Student: The target is an ArsR family transcriptional regulator: MAANPETEHRRLSILRHLERSSDYTSNASILIDVVNGVGVSTTEDQMRAALAWLADAELIEMTDHGHVVIATATVRGAEVALGRSVYPGVKRPTARR

The starting minibinder is: DIIRNFFRHLRDNRALFRYLIERWRRRRRGGIDFRELRRIFRQFFRNVRIILRRFRRELRRFLRRLA

Predicted complex (target, then binder):
Amino acid sequence: MAANPETEHRRLSILRHLERSSDYTSNASILIDVVNGVGVSTTEDQMRAALAWLADAELIEMTDHGHVVIATATVRGAEVALGRSVYPGVKRPTARR
Amino acid sequence: DIIRNFFRHLRDNRALFRYLIERWRRRRRGGIDFRELRRIFRQFFRNVRIILRRFRRELRRFLRRLA
């Protein structure tokens, strides 16, 4: 089943935040807040699924540290966030200024 | 609950900070890279502000429902 637009938007929003973060790295609980803040309703289960998908696609790497899930964007994940590459299943960025 | 989530989010942010500091320590080569350290601290405090704003918003919503 192809991903719906909300799911693809969630994936892009995660990558965009990671690209702007120190060392492309943030944690899952902050990502939930950020993605909800841009208007994409996201539960903990939805975030877990999105991160798993992004990790399988090699757009992020995941690490457990002290019982917290840490996500780091790969170089390819950062390029997708910036709109330099297209990856099926991730929404294309609509605006860059 | 609101309070439990607030402290959980603070704990998770502290763990991220420790992770980034440990990586910064391992990657240093010769001198202290103050620019990267500054970025790590900036991210930590930015995340604290996000957590506090969410807590205040949730508390305010809860208190309005009681009134």

Tutor: All structures and binding outcomes here are computed, not measured, and may be mistaken.

Student: The first variant combines H9N, Q43H, N47I and I51M. Binder His9 grazes target Ser29, Gln43 hydrogen-bonds to the target backbone at Ser22 and Thr25, and Asn47 and Ile51 rest against target Ile30. Would it bind better or worse?

Tutor: Far worse, by prediction, with no reliable docking. Losing the glutamine's bonds or reshaping the contact with target Ile30 could be responsible, but the edits cannot be separated. The starting design remains the incumbent.

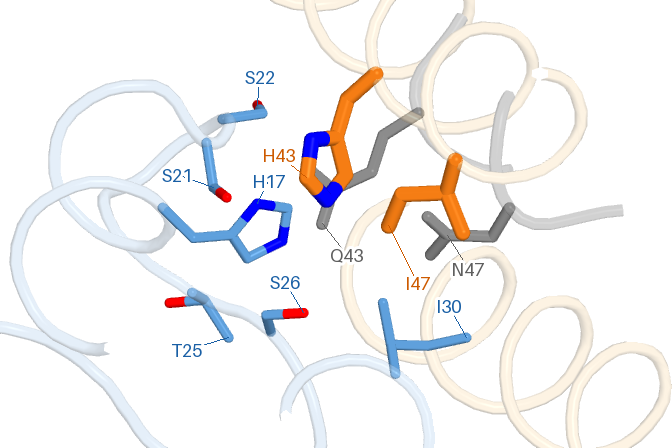
Q43H and N47I near target Ser22, Thr25 and Ile30, with old side chains gray, new ones orange and target residues blue. These views use one predicted model apiece and draw its polar contacts as dashes; only those that persist from model to model count as bonds in the text.

Student: What is expected from I51W alone, at that second-helix contact with target Ile30?

Tutor: Binding is likely much impaired, and no convincing complex emerges. Tryptophan is hydrophobic too, but its double ring is probably too bulky here.

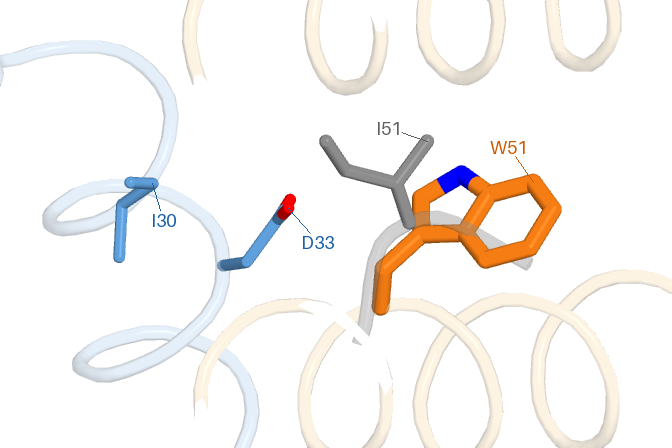
I51W beside target Ile30 and Asp33.

Student: Binder Ile50 lies against target Asp33. Would I50L hurt the grip?

Tutor: No, predicted binding holds steady. Leucine only brushes target Ile30, Asp33 and Val34, but its similar size and hydrophobicity seem sufficient. The incumbent keeps isoleucine.

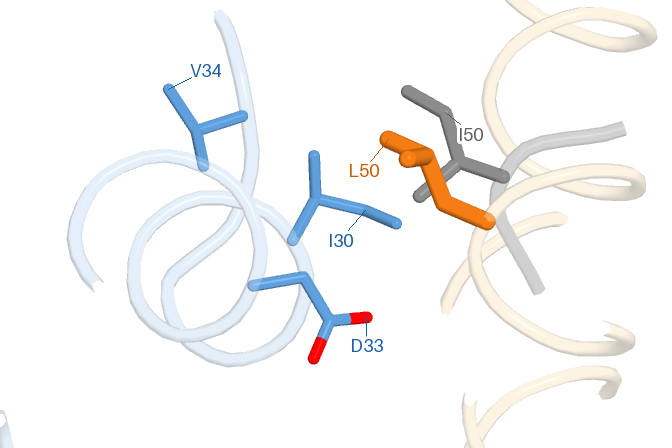
I50L beside target Ile30, Asp33 and Val34.

Student: In the second helix, Gln43 bonds to the target backbone, Arg46 skims target His17, Asn47 meets target Ile30, and Arg54 leans on target Asp33 in a salt bridge. True or false: Q43Y, R46Y, N47Y and R54K together would favor binding.

Tutor: False; they are predicted to weaken it. Tyr43 bonds to the backbone of target Arg20, Tyr47 bonds to target His17, Ser21 and Ser26, and binder Arg39 gains bonds to the target backbone. Tyr46 makes little contact, while Lys54 retains the salt bridge. The new hydrogen bonds may not repay the loss of Gln43's original ones.

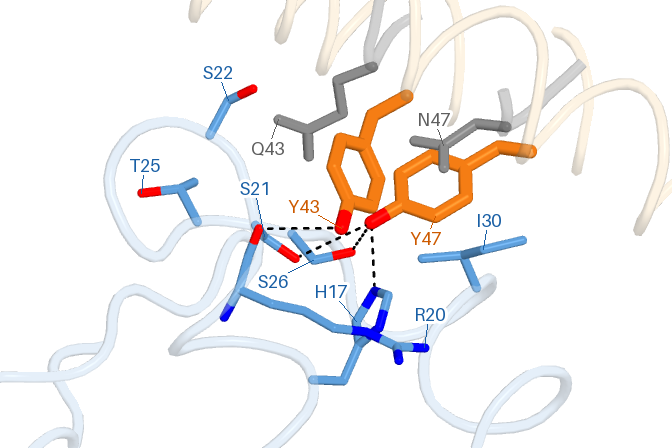
Q43Y and N47Y near target His17, Arg20, Ser21 and Ile30.

Student: In the first helix, His9 grazes target Ser29, Leu16 nestles against target Ser26, Asn27 and Ile70, Tyr19 covers target His65 and Ile70, and Arg27 pairs with target Asp23. Does combining H9L, L16S, Y19F and R27K improve affinity?

Tutor: No, predicted affinity drops, and the binder's placement is uncertain. Small, polar serine plausibly leaves the leucine's space unfilled, though the other edits may contribute.

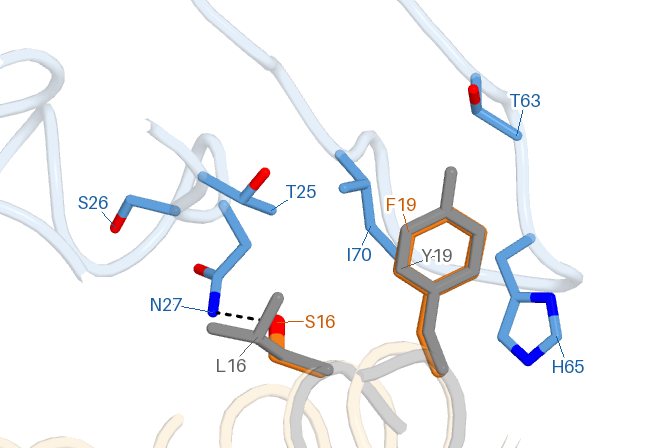
Y19F and L16S near target Ser26, Asn27, His65 and Ile70.

Student: Say whether H9D with A15E hurts or helps, given that His9 is near target Ser29 and Ala15 touches target Val68.

Tutor: Neither, as modelled. Glu15 maintains the contact, while Asp9 puts a negative charge near target Asp33. Any repulsion seems small or offset, and the incumbent stands.

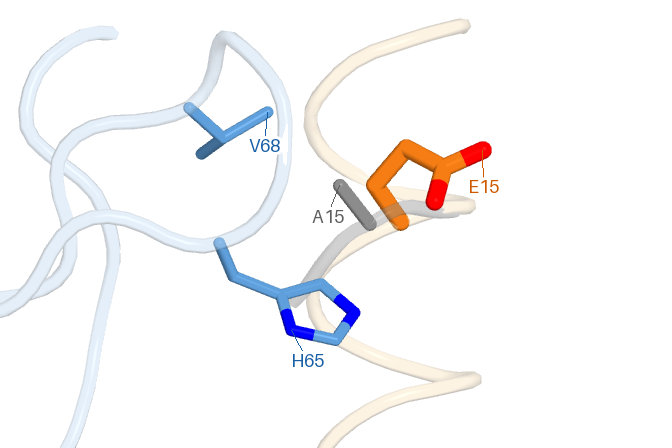
A15E beside target His65 and Val68.

Student: Would binding be better or worse with H9R, at that same light contact with target Ser29?

Tutor: Better, the prediction says, so this becomes the incumbent. Arg9 still only grazes the serine, so the contacts do not explain the gain. Longer-range attraction to target Asp33 is one possibility.

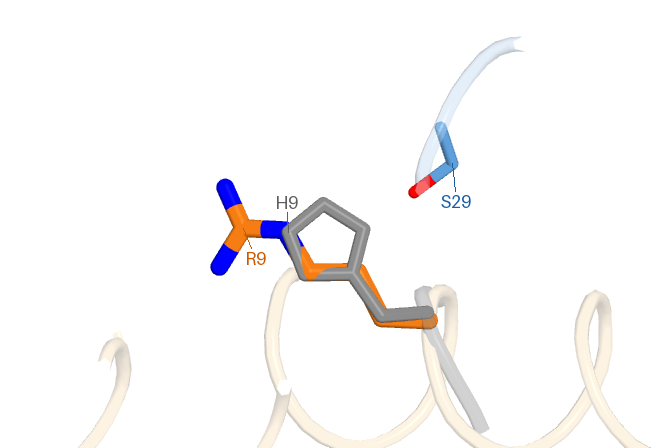
H9R beside target Ser29.

Student: What is the expected outcome of A15M with I51R, changing the contacts with target Val68 and Ile30?

Tutor: Likely far weaker binding than the incumbent's, with no dependable bound structure. A long, charged arginine seems ill-suited to hydrophobic target Ile30, although the methionine may share the blame.

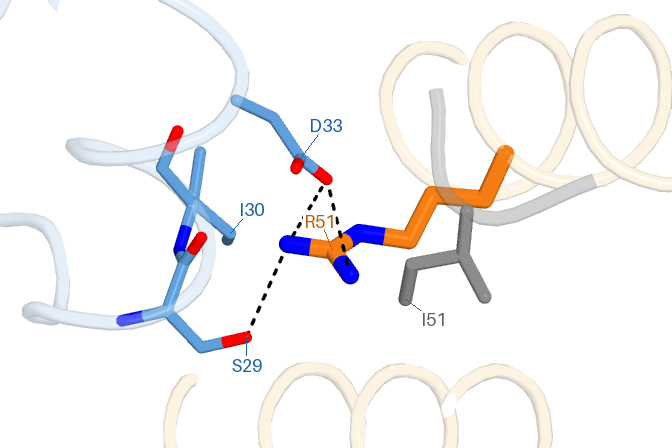
I51R near target Ser29, Ile30 and Asp33.

Student: Binder Asn13 just reaches target Asn27, while Leu16 sits against target Ser26, Asn27 and Ile70. Would N13Y with L16A hurt the grip?

Tutor: Yes, it is predicted to weaken greatly, leaving the docking unresolved. Both variants that shrink Leu16 fare poorly, suggesting that its bulk matters, but neither isolates that edit.

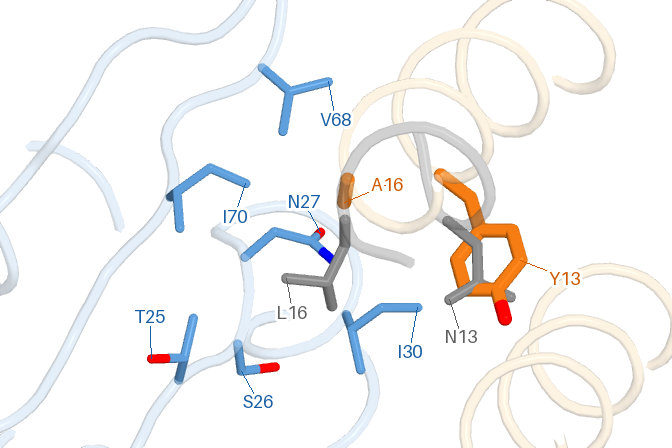
L16A and N13Y near target Ser26, Asn27 and Ile70.

Student: Binder Asp12 rests on target Val68. True or false: D12E would favor binding.

Tutor: True, by prediction, and it joins the incumbent. Glu12 keeps that contact and hydrogen-bonds to target Ser29, although binder Ala15 loosens its contact with target Val68. The extra methylene probably gives the same charge a more useful reach.

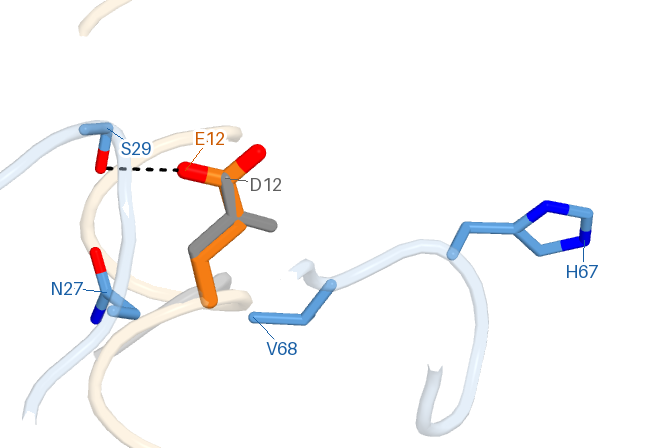
D12E near target Asn27, Ser29 and Val68.

Student: Binder Glu58, in the second helix, has no lasting target contact. Does E58D improve affinity?

Tutor: No, computed affinity is steady. Asp58 also has no stable partner, so shortening this acid probably matters little. The edit is not kept.

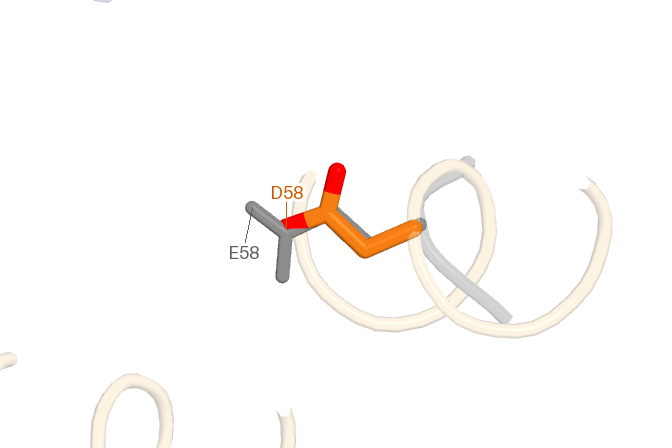
E58D, with no target residue close enough to draw.

Student: Binder Arg27 forms a salt bridge with target Asp23. Does R27T hurt or help?

Tutor: It hurts predicted binding. Thr27 makes no sustained contact, presumably because a short, neutral side chain can neither reach the aspartate nor complement its charge.

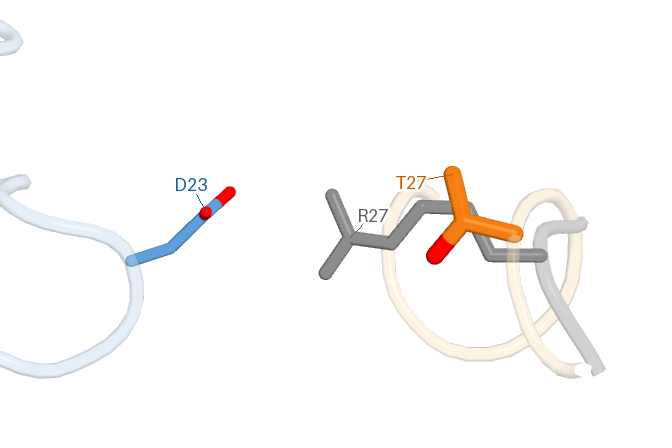
R27T with target Asp23.

Student: Binder Leu20 presses against target Thr25. Is binding better or worse after L20Y?

Tutor: Much worse, apparently, as the prediction finds no trustworthy placement. The space that accommodates leucine may be too tight for a long, rigid aromatic side chain.

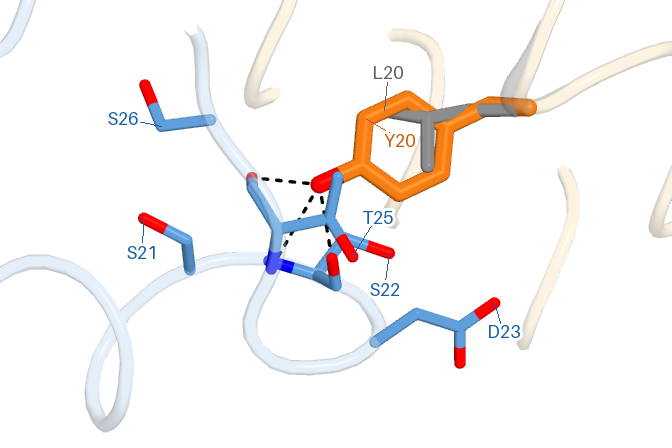
L20Y near target Ser22, Asp23 and Thr25.

Student: What should be expected from Q43T alone, given Gln43's bonds to the backbone of target Ser22 and Thr25?

Tutor: Binding is likely severely impaired. Thr43 merely skims target Ser22, while binder Glu36 loses its hydrogen bond to that serine and sits near the like charge of target Asp23. Threonine is polar, but seems too short to replace glutamine's amide.

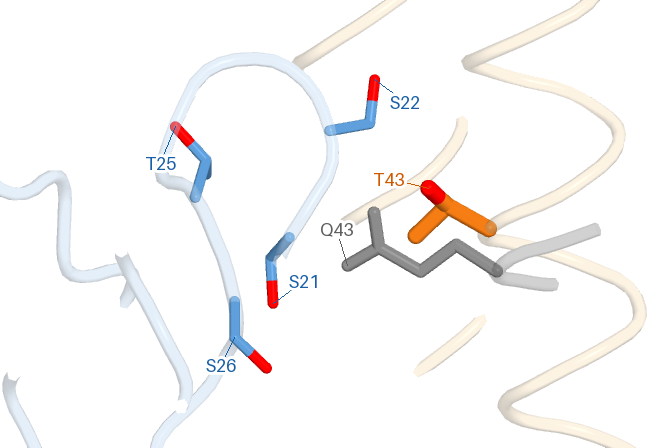
Q43T near target Ser22 and Thr25.

Student: Binder Ala15 now lightly touches target His65 and Val68, and Trp24 has no regular target partner. Would A15V with W24A hurt the grip?

Tutor: No, it is predicted to improve, and both edits enter the incumbent. Val15 settles against both target residues, while Ala24 stays out of the interface. Valine's extra methyl groups plausibly fill a gap, though removing tryptophan could also matter. Binder Glu36 loses its bond to target Ser22 here too, so that bond seems dispensable.

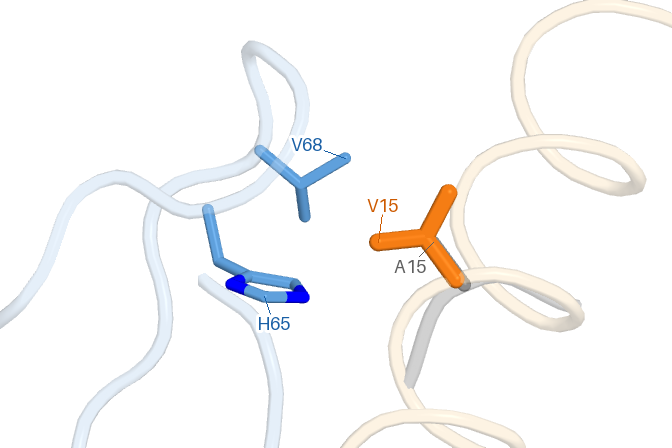
A15V beside target His65 and Val68.

Student: Binder Arg9 grazes target Ser29, Arg23 pairs with target Asp23 and hydrogen-bonds to target Thr25, and Arg28 and Arg61 lack stable contacts. True or false: R9N, R23K, R28Y and R61D together would favor binding.

Tutor: False; modelled binding weakens. Lys23 preserves the salt bridge but loses the hydrogen bond, Asn9 remains marginal, and Tyr28 and Asp61 gain no partners. The lost bond or the reduced positive charge could explain it.

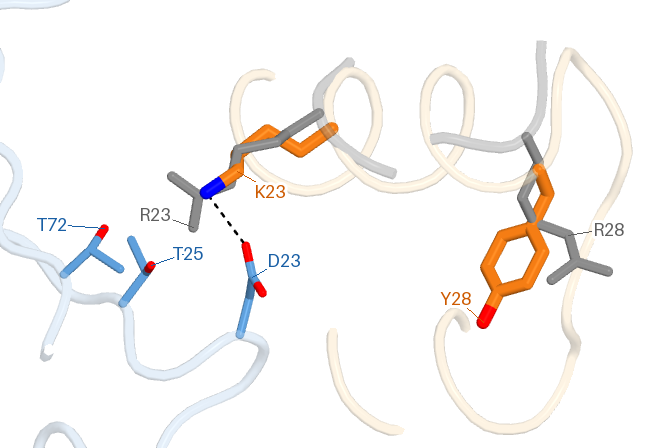
R23K and R28Y with target Asp23, Thr25 and Thr72.

Student: Binder Ile51 still rests on target Ile30. Does I51V improve affinity?

Tutor: No, expected affinity is about the same, and isoleucine stays. Val51 makes only glancing contact there. Set beside the tryptophan variant, this suggests that the position tolerates slight trimming far better than added bulk.

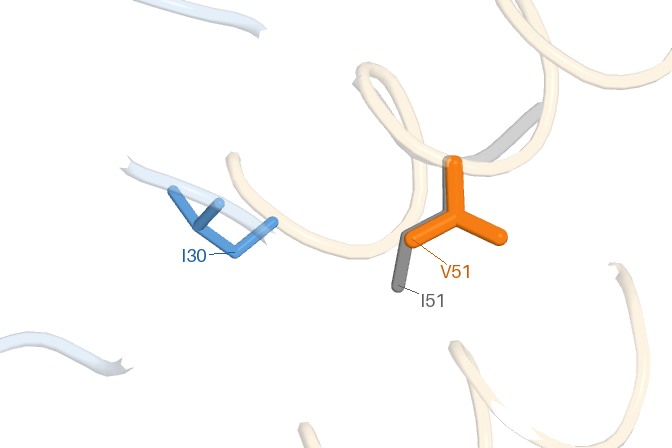
I51V beside target Ile30.

Student: Binder Arg9 borders target Ser29, Glu12 touches target Val68, Arg23 holds target Asp23 and Thr25, and Arg54 pairs with target Asp33. Do R9L, E12F, R23V and R54P together hurt or help?

Tutor: They hurt predicted binding badly, and no credible complex forms. Two salt-bridging arginines disappear, and proline may disrupt the second helix because it lacks a backbone amide hydrogen. Each edit's share is unknown.

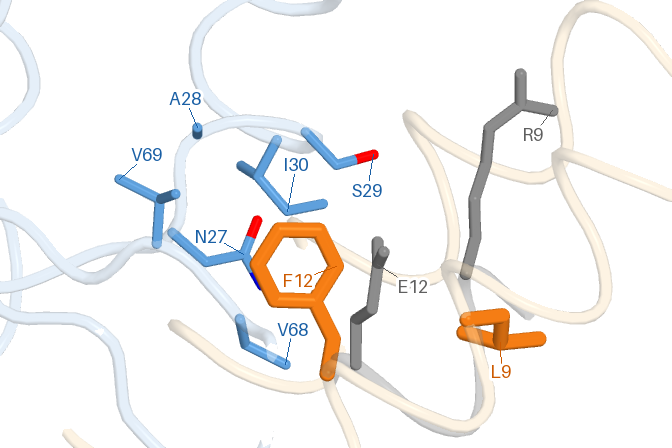
E12F and R9L, laid onto the earlier design's pose, near target Asn27, Ser29 and Val68.

Student: Binder Leu16 contacts target Ser26, Asn27 and Ile70, Arg39 brushes target Ser22, Arg46 skims target His17 and Ser21, and Arg53 has no settled partner. Would binding be better or worse with L16I, R39S, R46Q and R53A?

Tutor: Better, by prediction, and all four are kept. Ile16 preserves leucine's contacts, while Gln46 and Ala53 make no lasting ones. Ser39 forms backbone and side-chain hydrogen bonds with target Ser22, and binder Gln43 gains another bond to it. The small serine may let the second helix approach that target loop, though no edit is tested alone.

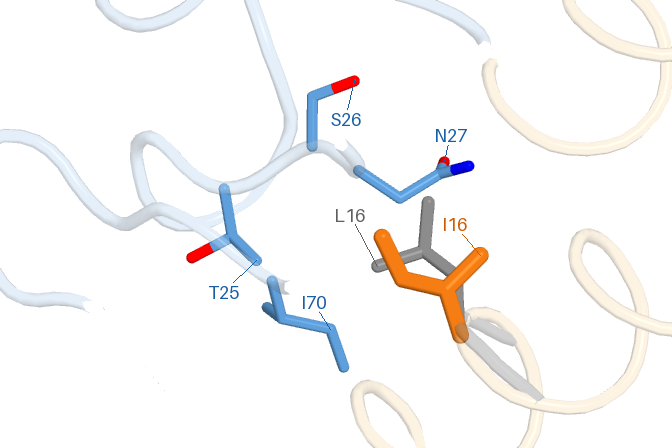
L16I near target Ser26, Asn27 and Ile70.

Student: Which design is best overall?

Tutor: That variant, which carries H9R, D12E, A15V, L16I, W24A, R39S, R46Q and R53A. It is predicted to bind far better than the start, with a confidently modelled interface.

Its sequence is: DIIRNFFRRLRENRVIFRYLIERARRRRRGGIDFRELRSIFRQFFQNVRIILARFRRELRRFLRRLA

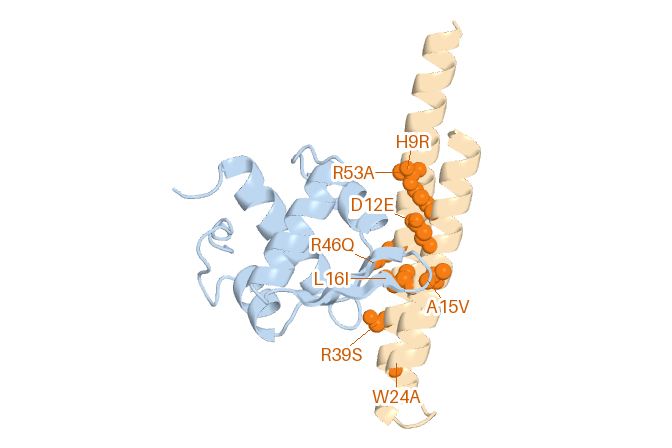
The final complex, with the target pale blue, the binder pale orange and side chains that differ from the start as orange spheres.

Student: What does this target want from a binder?

Tutor: The predictions favor closely sized hydrophobic side chains flanked by polar anchors. On the first helix, Val15, Ile16 and Tyr19 cover the target strands around His65, Val68 and Ile70, and Leu20 fits against target Thr25. Arg23 and Arg27 supply long, positive partners for target Asp23. Arginine at binder position 9 and glutamate at 12 are favored too, for less certain reasons, since Glu12's bond to target Ser29 does not persist.

On the second helix, Gln43 supplies an amide that reaches the target backbone at Ser22 and Thr25, while Ser39 and the backbone of Ile40 also bond to target Ser22. Binder Asn47, Ile50 and Ile51 surround target Ile30, and Arg54 pairs with target Asp33.

Modest aliphatic swaps appear tolerated at binder positions 16, 50 and 51. The predictions argue against large aromatics at 20 or 51, shortening Gln43 and removing Arg27's salt bridge. Less directly, the combined edits warn against small residues at 16, charge at 51 and proline within the helix.